The binder covered a mixed patch of a nucleotide-binding universal stress protein (UspA family) from Paenibacillus. The patch took in an aromatic-rich strand and loop, the face of a nearby helix, and a glycine-rich loop carrying an arginine. Every structure and binding effect described here was computed, not measured.

Target sequence: MLYGNILVAYDGSDISERALDTGARLAALSPEAKLKVIHVFYWPSLVIGDAFVAAPPAMAKEEYEYTQALEQKAQARALELGVEQVEVTTLQGSPAKAILNFAEESAADVIVIGSRGLSGIGELVLGSVSHNVVQHARIPVLVVK

Starting minibinder, 94 residues: QSFEELADEFDELFDEYDLYLSAADGDEDDDDLEDELRELIREFIATRKAILFALGLSEDSEVMKAFSAPVNKDNIDDAFHSFASYVRMKRHNQ

Folding the sequences together gives this model.
């Protein structure tokens, strides 16, 4: 089995939906394969020292409902595509760092991530998150366009 | 200007930031790149503020305070990505 521990980076964008579909179809090739889907939500106050800082109280309910909706959507899509073992998680922090750390902690053997955007001159450019992940990952990265 | 129009402008600005990063990756004590970054920061601050006002946030709200911190070369990446998370959430909630 080529990839048994597939990690998908997901934010609900059209590109990340394509990344999810690709990762789920890879996982569905083997019943032993595991799919992990990570969503990273980032507040600016996370950069104050070492401390994890929760969203402002006025926003806590809205953030929770939003992240629950994204997690449910991703899980439902993976199950629809035939994945038997799927786990969806939201982490706080810097997106590229969170993705890379989680890939190591979960023993992922491939990261599936969408590219971002076209340049104003029409050339395809990797987004800063996907660029950073490609540069620093120690495992294969599959970039979905 | 509506929130949706401003969020589209933010997406375009984020694409410009990604292009800047691609150009800067190879080098670069380029005076032109430093001027581009300075302009990107100025446009980001203006666009962020416009979006927050379009969403009806008061100047003393905790969200407005969180997104009013100074932006510089050292923190612009964090600033773009944290505000992008917020904008994606607000678009989802329509």
């Amino acid at each position: 089995m080529l990839y048994g521990n597939i990690l998908v980076a997901y934010d609900g964008s059209d590109i990340s939906e394509r990344a999810l579909d690709t990762g789920a179809r890879l996982a569905a090739l083997s019943p032993e394969a595991k799919l992990k889907v990570i969503h990273v939500f980032y507040w600016p106050s996370l950069v104050i020292g070492d401390a994890f800082v929760a969203a402002p109280p006025a926003m806590a309910k809205e953030e929770y409902e939003y992240t629950q909706a994204l997690e449910q959507k991703a899980q439902a899509r993976a199950l629809e595509l035939g994945v038997e073992q799927v786990e969806v998680t939201t982490l706080q922090g810097s997106p590229a760092k969170a993705i890379l750390n989680f890939a190591e902690e979960s023993a992922a053997d491939v990261i599936v991530i969408g590219s971002r955007g076209l340049s104003g001159i029409g050339e395809l450019v990797l987004g800063s998150v996907s660029h950073n992940v490609v540069q620093h990952a120690r495992i294969p990265v599959l970039v979905v366009k | 200007q509506s929130f949706e129009e401003l969020a589209d402008e933010f997406d375009e600005l984020f694409d410009e930031y990604d292009l800047y990063l691609s150009a800067a990756d190879g080098d670069e004590d380029d005076d032109d790149l430093e001027d581009e970054l300075r302009e990107l920061i100025r446009e980001f601050i203006a666009t962020r503020k416009a979006i927050l006002f379009a969403l009806g946030l008061s100047e003393d709200s905790e969200v407005m305070k969180a997104f009013s911190a100074p932006v510089n070369k050292d923190n612009i990446d964090d600033a773009f990505h944290s505000f992008a998370s917020y904008v994606r959430m607000k678009r989802h909630n329509q």

The binder's fourth helix supplied most of the starting interface, running from Asp78 beside target Tyr42 to Asn93 beside target Glu62. Helix 3 met target Trp43, Pro44, Pro56 and Met59, while helix 1 reached target Gly127 and Ser128.

## Variant 1

With A69G+N93H engineered into the binder, the target was predicted to find it an essentially unchanged partner. At the end of helix 4, His93 kept the hydrogen bond that asparagine had made to target Glu62 and also rested against that residue. Binder loop position 69 had no lasting contact either way. The starting sequence remained the working design.

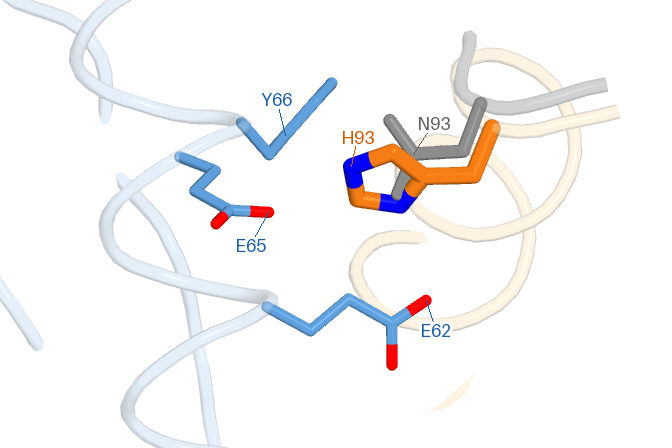
N93H beside target Glu62, Glu65 and Tyr66, with the old side chain gray, the new one orange and target residues blue. These views use one predicted model apiece and draw its polar contacts as dashes; the description keeps to bonds found in a majority of the models.

## Variant 2

The computed effect of L19M+S85Y on binding was negative. Binder Ser85, in helix 4, had sat against target Phe41 and hydrogen-bonded to the backbone of target Tyr42. Tyrosine bonded to target His39 instead, and the binder shifted, suggesting that the ring did not fit the original arrangement. In helix 1, Met19 lost leucine's faint contact with target Val125.

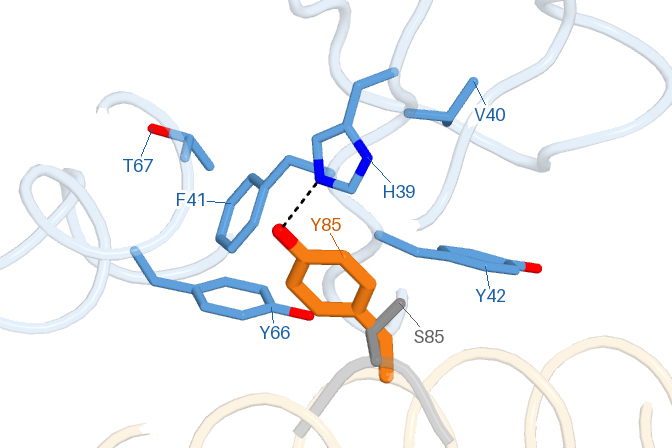
S85Y with target His39, Phe41, Tyr42 and Tyr66.

## Variant 3

Following S22D+F67H+H81Q+N93H, the target was expected to be bound far worse than by the working design. Phe67 in binder helix 3 had covered target Trp43 and Pro44, whereas the smaller, more polar histidine reached only the proline. Binder Gln81 kept a hydrogen bond to target Ser128 but traded target Pro95 for Tyr42. Binder Asp22 only grazed the target, and His93 behaved as before. Losing the tryptophan contact may have mattered, though no change was isolated.

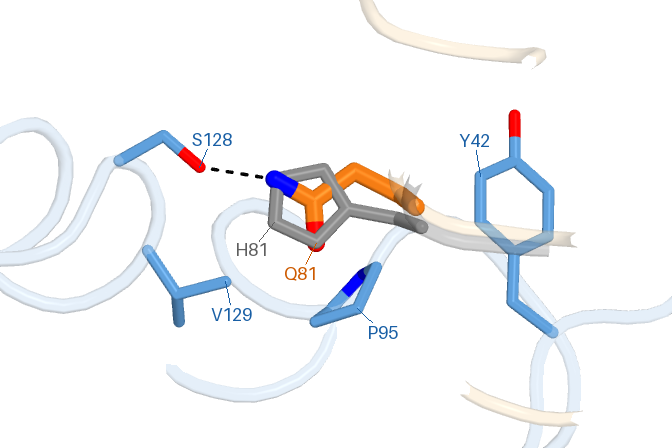
H81Q with target Tyr42, Pro95 and Ser128.

## Variant 4

Assessed for binding to the target, the F14A+S85T variant was modelled as binding less strongly than the working design. Binder Thr85 still met target Phe41 but lost the bond to the Tyr42 backbone, perhaps because its extra methyl group misaligned the hydroxyl. Binder Phe14 had only skimmed the target, although removing its ring could also have disturbed helix 1.

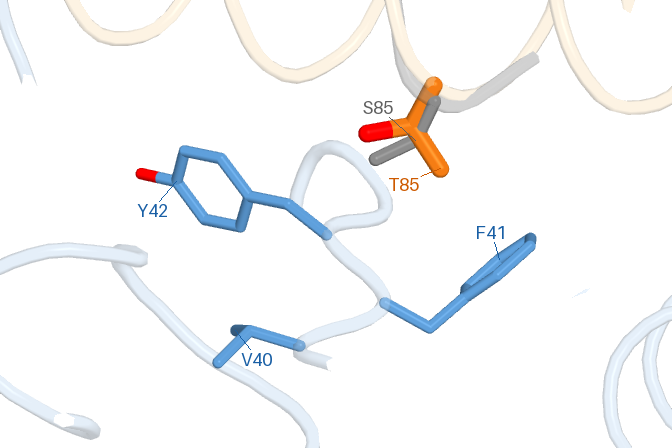
S85T with target Val40, Phe41 and Tyr42.

## Variant 5

Set against the working design, F14V+D25K+V63I+F67L gave weaker predicted binding. Like histidine before it, binder Leu67 retained target Pro44 and lost Trp43, suggesting that hydrophobicity alone was not enough there. Binder Ile63 met target Met59 just as valine had, and binder positions 14 and 25 stayed on the fringe.

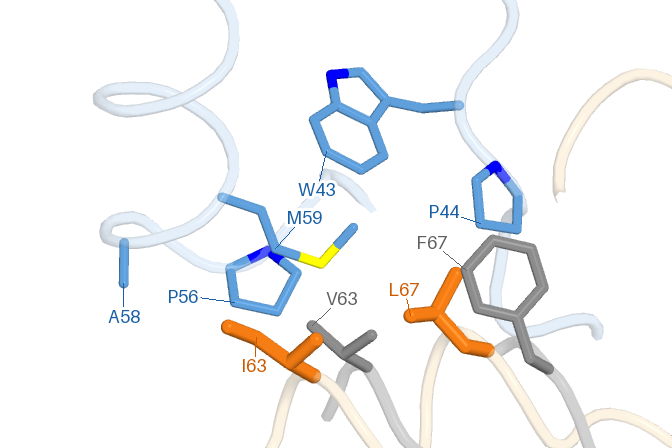
F67L+V63I with target Trp43, Pro44, Pro56 and Met59.

## Variant 6

Once K65L+F67Y+Y86M+N93H was built in, the target was predicted to find the binder a tighter partner. In helix 3, Leu65 made a hydrophobic contact with target Leu46, where lysine had made no lasting contact, and Tyr67 preserved the coverage of target Trp43 and Pro44. In helix 4, Met86 kept target Met59 but gave up Trp43, while His93 lay against target Glu62 and bonded to its backbone.

The added nonpolar contact may have helped, but the gain belonged to the set as a whole. All four changes passed into the new working design.

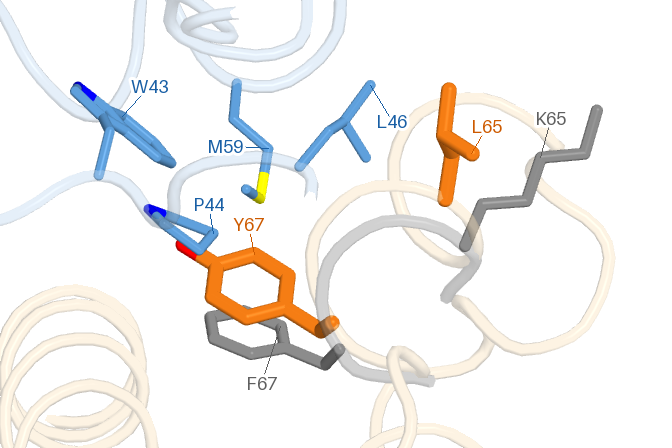
F67Y+K65L with target Trp43, Pro44 and Leu46.

## Variant 7

The modelled effect of S82G+R88N on binding was strongly negative. Binder Arg88 had formed a salt bridge with target Asp11, which the short, neutral asparagine could not replace; it touched target Leu118 instead. Binder Ser82 had nestled against target Tyr42 and Pro44, while glycine only brushed the tyrosine. Both losses probably counted, and glycine may also have loosened helix 4.

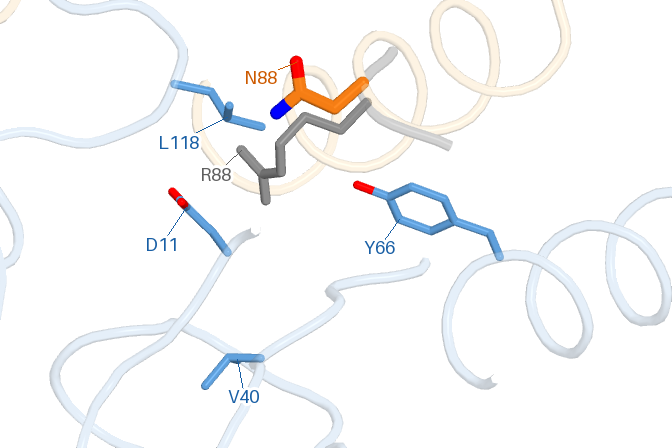
R88N with target Asp11, Val40, Tyr66 and Leu118.

## Variant 8

After F14I+L57R+E62R+D78L, the target was expected to be held far less well than by the working design. No reliable placement of the binder emerged, so the new contacts were unknown. Previously, binder Phe14, Leu57 and Glu62 had touched target Arg116, Met59 and Pro57, respectively, and binder Asp78 had hydrogen-bonded to target Tyr42. Putting a charge beside the methionine, reversing another charge and removing a hydrogen-bonding group were all possible causes.

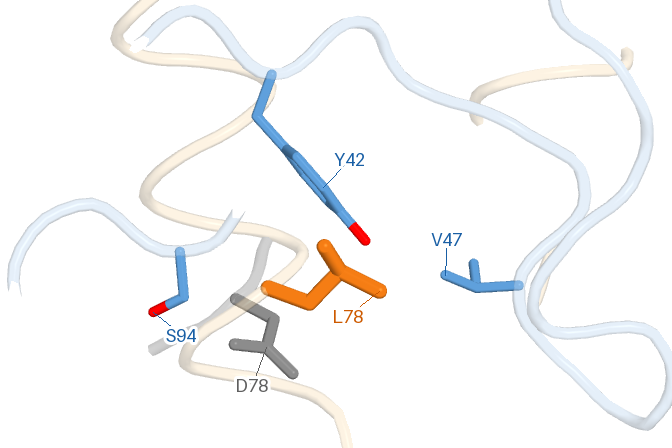
D78L with target Tyr42, Val47 and Ser94.

## Variant 9

When target binding was computed for D11E+E62Q+Y67L+D78H, the variant bound far less strongly than the working design. Binder Glu11 gained a salt bridge to target Arg116, and binder His78 kept the hydrogen bond to target Tyr42. However, binder Leu67 again missed target Trp43, and binder Gln62 left target Pro57. Contacts from binder Leu65 and Met86 to target Leu46 and Met59 also disappeared, so the new ion pair apparently could not offset the wider losses.

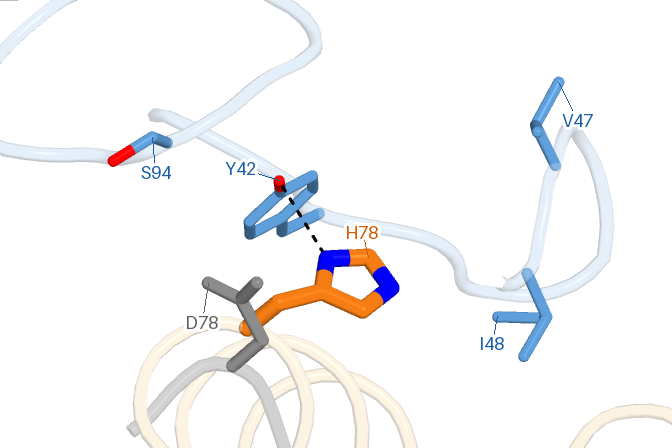
D78H with target Tyr42, Val47, Ile48 and Ser94.

## Variant 10

Compared with the working design, D11L+D78I was predicted to bind much more weakly. Binder Ile78 still lay against target Tyr42, but its side chain could not hydrogen-bond, and binder Leu11 lost a marginal contact with target Arg116. Binder Tyr67 also slipped off target Trp43. A branched nonpolar residue at binder position 78 may have unsettled the fit along this loop, though its effect was not isolated.

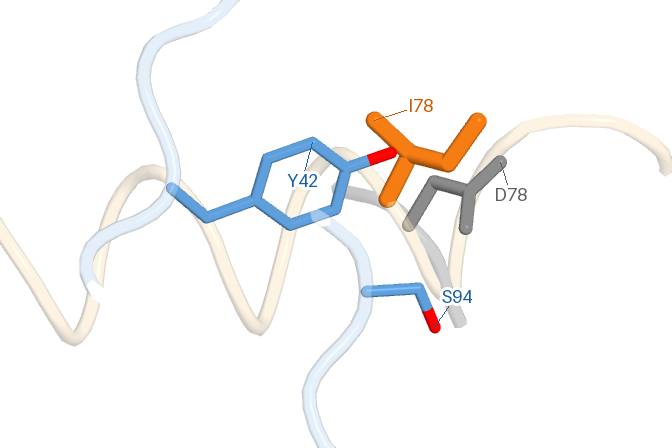
D78I with target Tyr42 and Ser94.

## Variant 11

With L19P+Y67R+D77S+S85N introduced, the target was expected to find the binder a far looser partner. The modelled complex was too uncertain to read contacts from. The changes removed both the binder ring that covered target Trp43 and Pro44 and the serine that fitted against the target's Tyr42 backbone. Binder Leu19 and Asp77 had made little or no contact, but a proline within helix 1 could have damaged the fold.

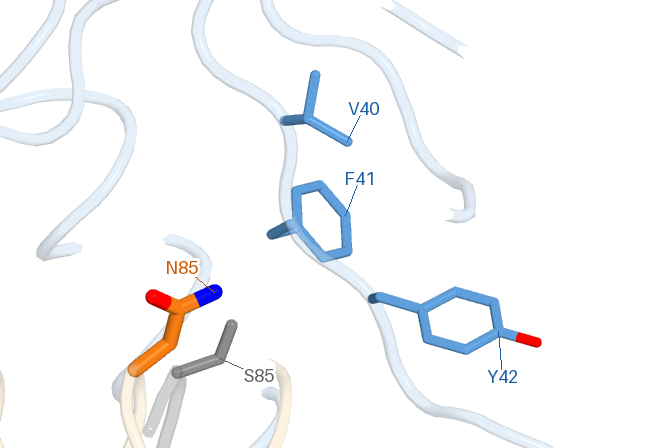
S85N with target Val40, Phe41 and Tyr42.

## Variant 12

V63Y+N75V+H92Y+H93F had a large negative effect on predicted binding. Binder Val63 had fitted against target Pro56 and Met59, whereas the bulkier tyrosine only grazed Val53. The binder moved, and helix 3 lost target Trp43, Leu46 and Pro57. Binder Tyr92 and Phe93 spread further along the target helix, though the bond to the target's Glu62 backbone was gone, and binder Val75 added little. Crowding at binder position 63 was one plausible cause of the movement.

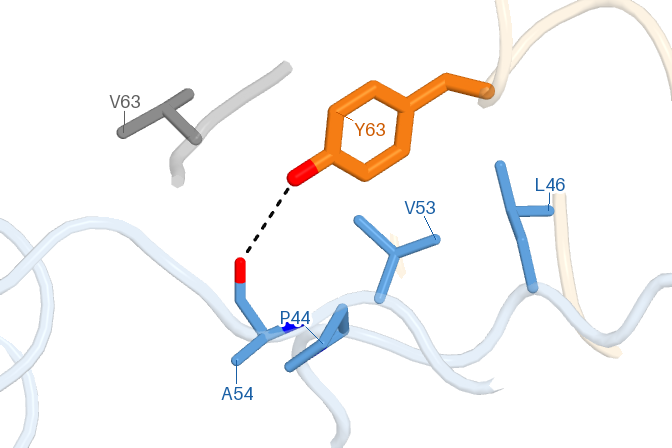
V63Y, with the old binder overlaid on the new pose, near target Pro44, Leu46, Val53 and Ala54.

## Variant 13

Following D15E+D18N+Y67D+S82I, the target was predicted to be bound much more poorly than by the working design. The variant could not be positioned with confidence, leaving only the old contacts as clues. In helix 1, Asp15 and Asp18 had both formed salt bridges with target Arg116, and the changes lengthened one acid and neutralized the other. They also put a charge in place of binder Tyr67's ring and added bulk where binder Ser82 had met target Tyr42 and Pro44.

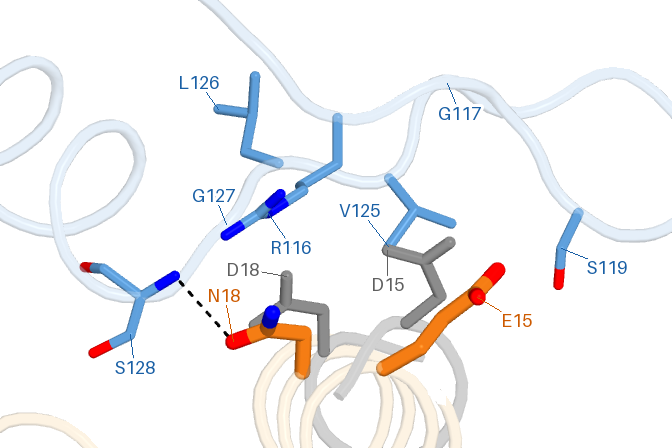
D18N+D15E with target Arg116, Gly127 and Ser128.

## Variant 14

Evaluated against the target, the D78Q+S85W variant was computed to bind far less strongly than the working design. Both hydrogen bonds from these binder positions to target Tyr42 vanished. Binder Trp85 reached target His39, Glu63 and Tyr66, but binder His81 lost target Pro95 and binder Met89 lost target Phe41. As with tyrosine, a large ring at position 85 seemed to gain contacts at its neighbours' expense.

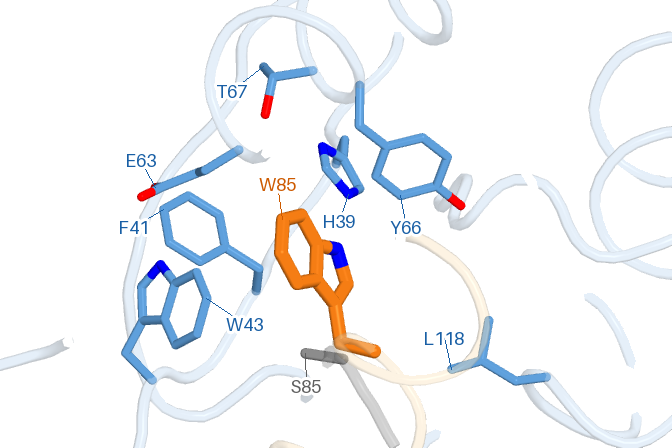
S85W with target His39, Phe41, Glu63 and Tyr66.

## Variant 15

Between L57F+H81Q and the working design, the variant was the tighter predicted binder. In the loop before helix 3, Phe57 met target Met59 as leucine had, offering an aromatic face of the kind that often suits methionine. In helix 4, Gln81 retained target Tyr42 and Pro95 but lacked histidine's hydrogen bond to target Ser128. Binder Leu65 also lost target Leu46, so the contacts did not readily explain the gain. Both changes were carried forward.

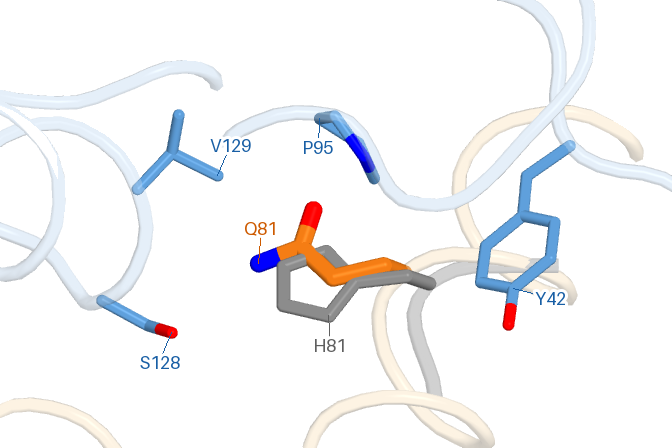
H81Q with target Tyr42, Pro95, Ser128 and Val129.

## Variant 16

The predicted effect of D30E+F80I on binding was negative. Neither binder position, 30 in a loop or 80 in helix 4, had lasting contact with the target before or after. Elsewhere, binder Phe14 lost target Leu118 and binder Asp25 gained a hydrogen bond to target His131. The contacts offered no clear explanation, though the binder's internal packing may have changed.

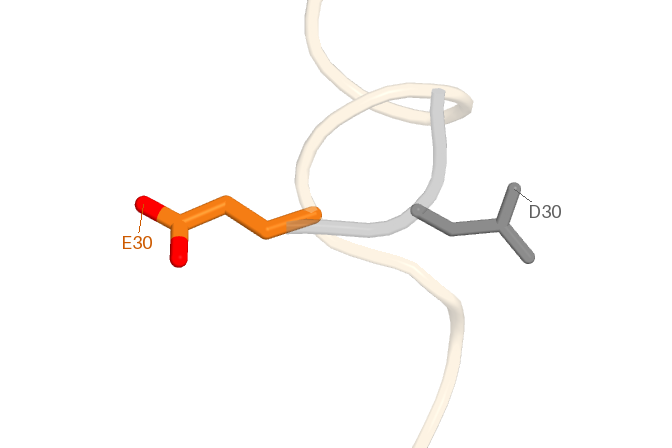
D30E, with no target residue near enough to be drawn.

## The resulting design

The best design overall was variant 15, which carried L57F+K65L+F67Y+H81Q+Y86M+N93H. It was predicted to bind far better than the starting design, with a confidently modelled interface.

Final sequence: QSFEELADEFDELFDEYDLYLSAADGDEDDDDLEDELRELIREFIATRKAILFALGFSEDSEVMLAYSAPVNKDNIDDAFQSFASMVRMKRHHQ

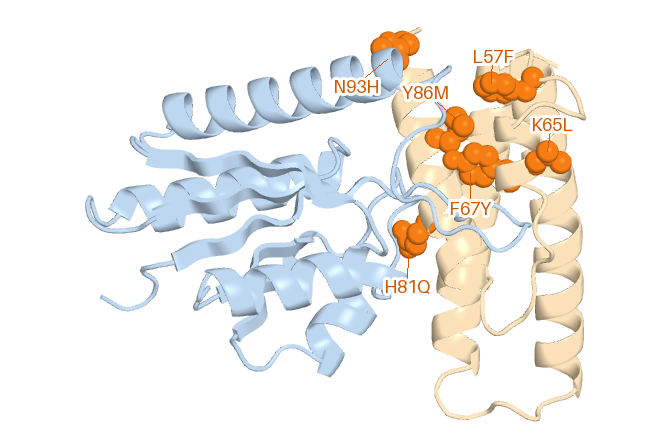
The whole final complex, with the target pale blue, the binder pale orange and side chains that differ from the start as orange spheres.

## What this target wants

The predictions favored a helix 4 that lay close against target Phe41 to Pro44. That meant small polar residues at binder positions 82 and 85, with Ser85 bonding to the target's Tyr42 backbone. Aspartate was preferred at binder position 78, although its hydrogen bond was absent from the final model. Further along, binder Arg88 and Lys90 paired with target Asp11 and Glu62, and binder Met89 gave target Phe41 and Tyr66 a flexible nonpolar partner.

On the flanks, the favored designs had phenylalanine or tyrosine at binder position 67, covering target Trp43 and Pro44, and hydrophobic residues at binder positions 57, 63 and 86 around target Met59. Binder Asp15 and Asp18 supplied negative charge for target Arg116.

Since all changes came in groups, preferences at single positions remained inferences. With that limit, the predictions argued against enlarging binder Ser85, replacing Asp78, Ser82 or Arg88, or giving up the six-membered ring at position 67. They also disfavored bulky additions that made new contacts while displacing existing ones.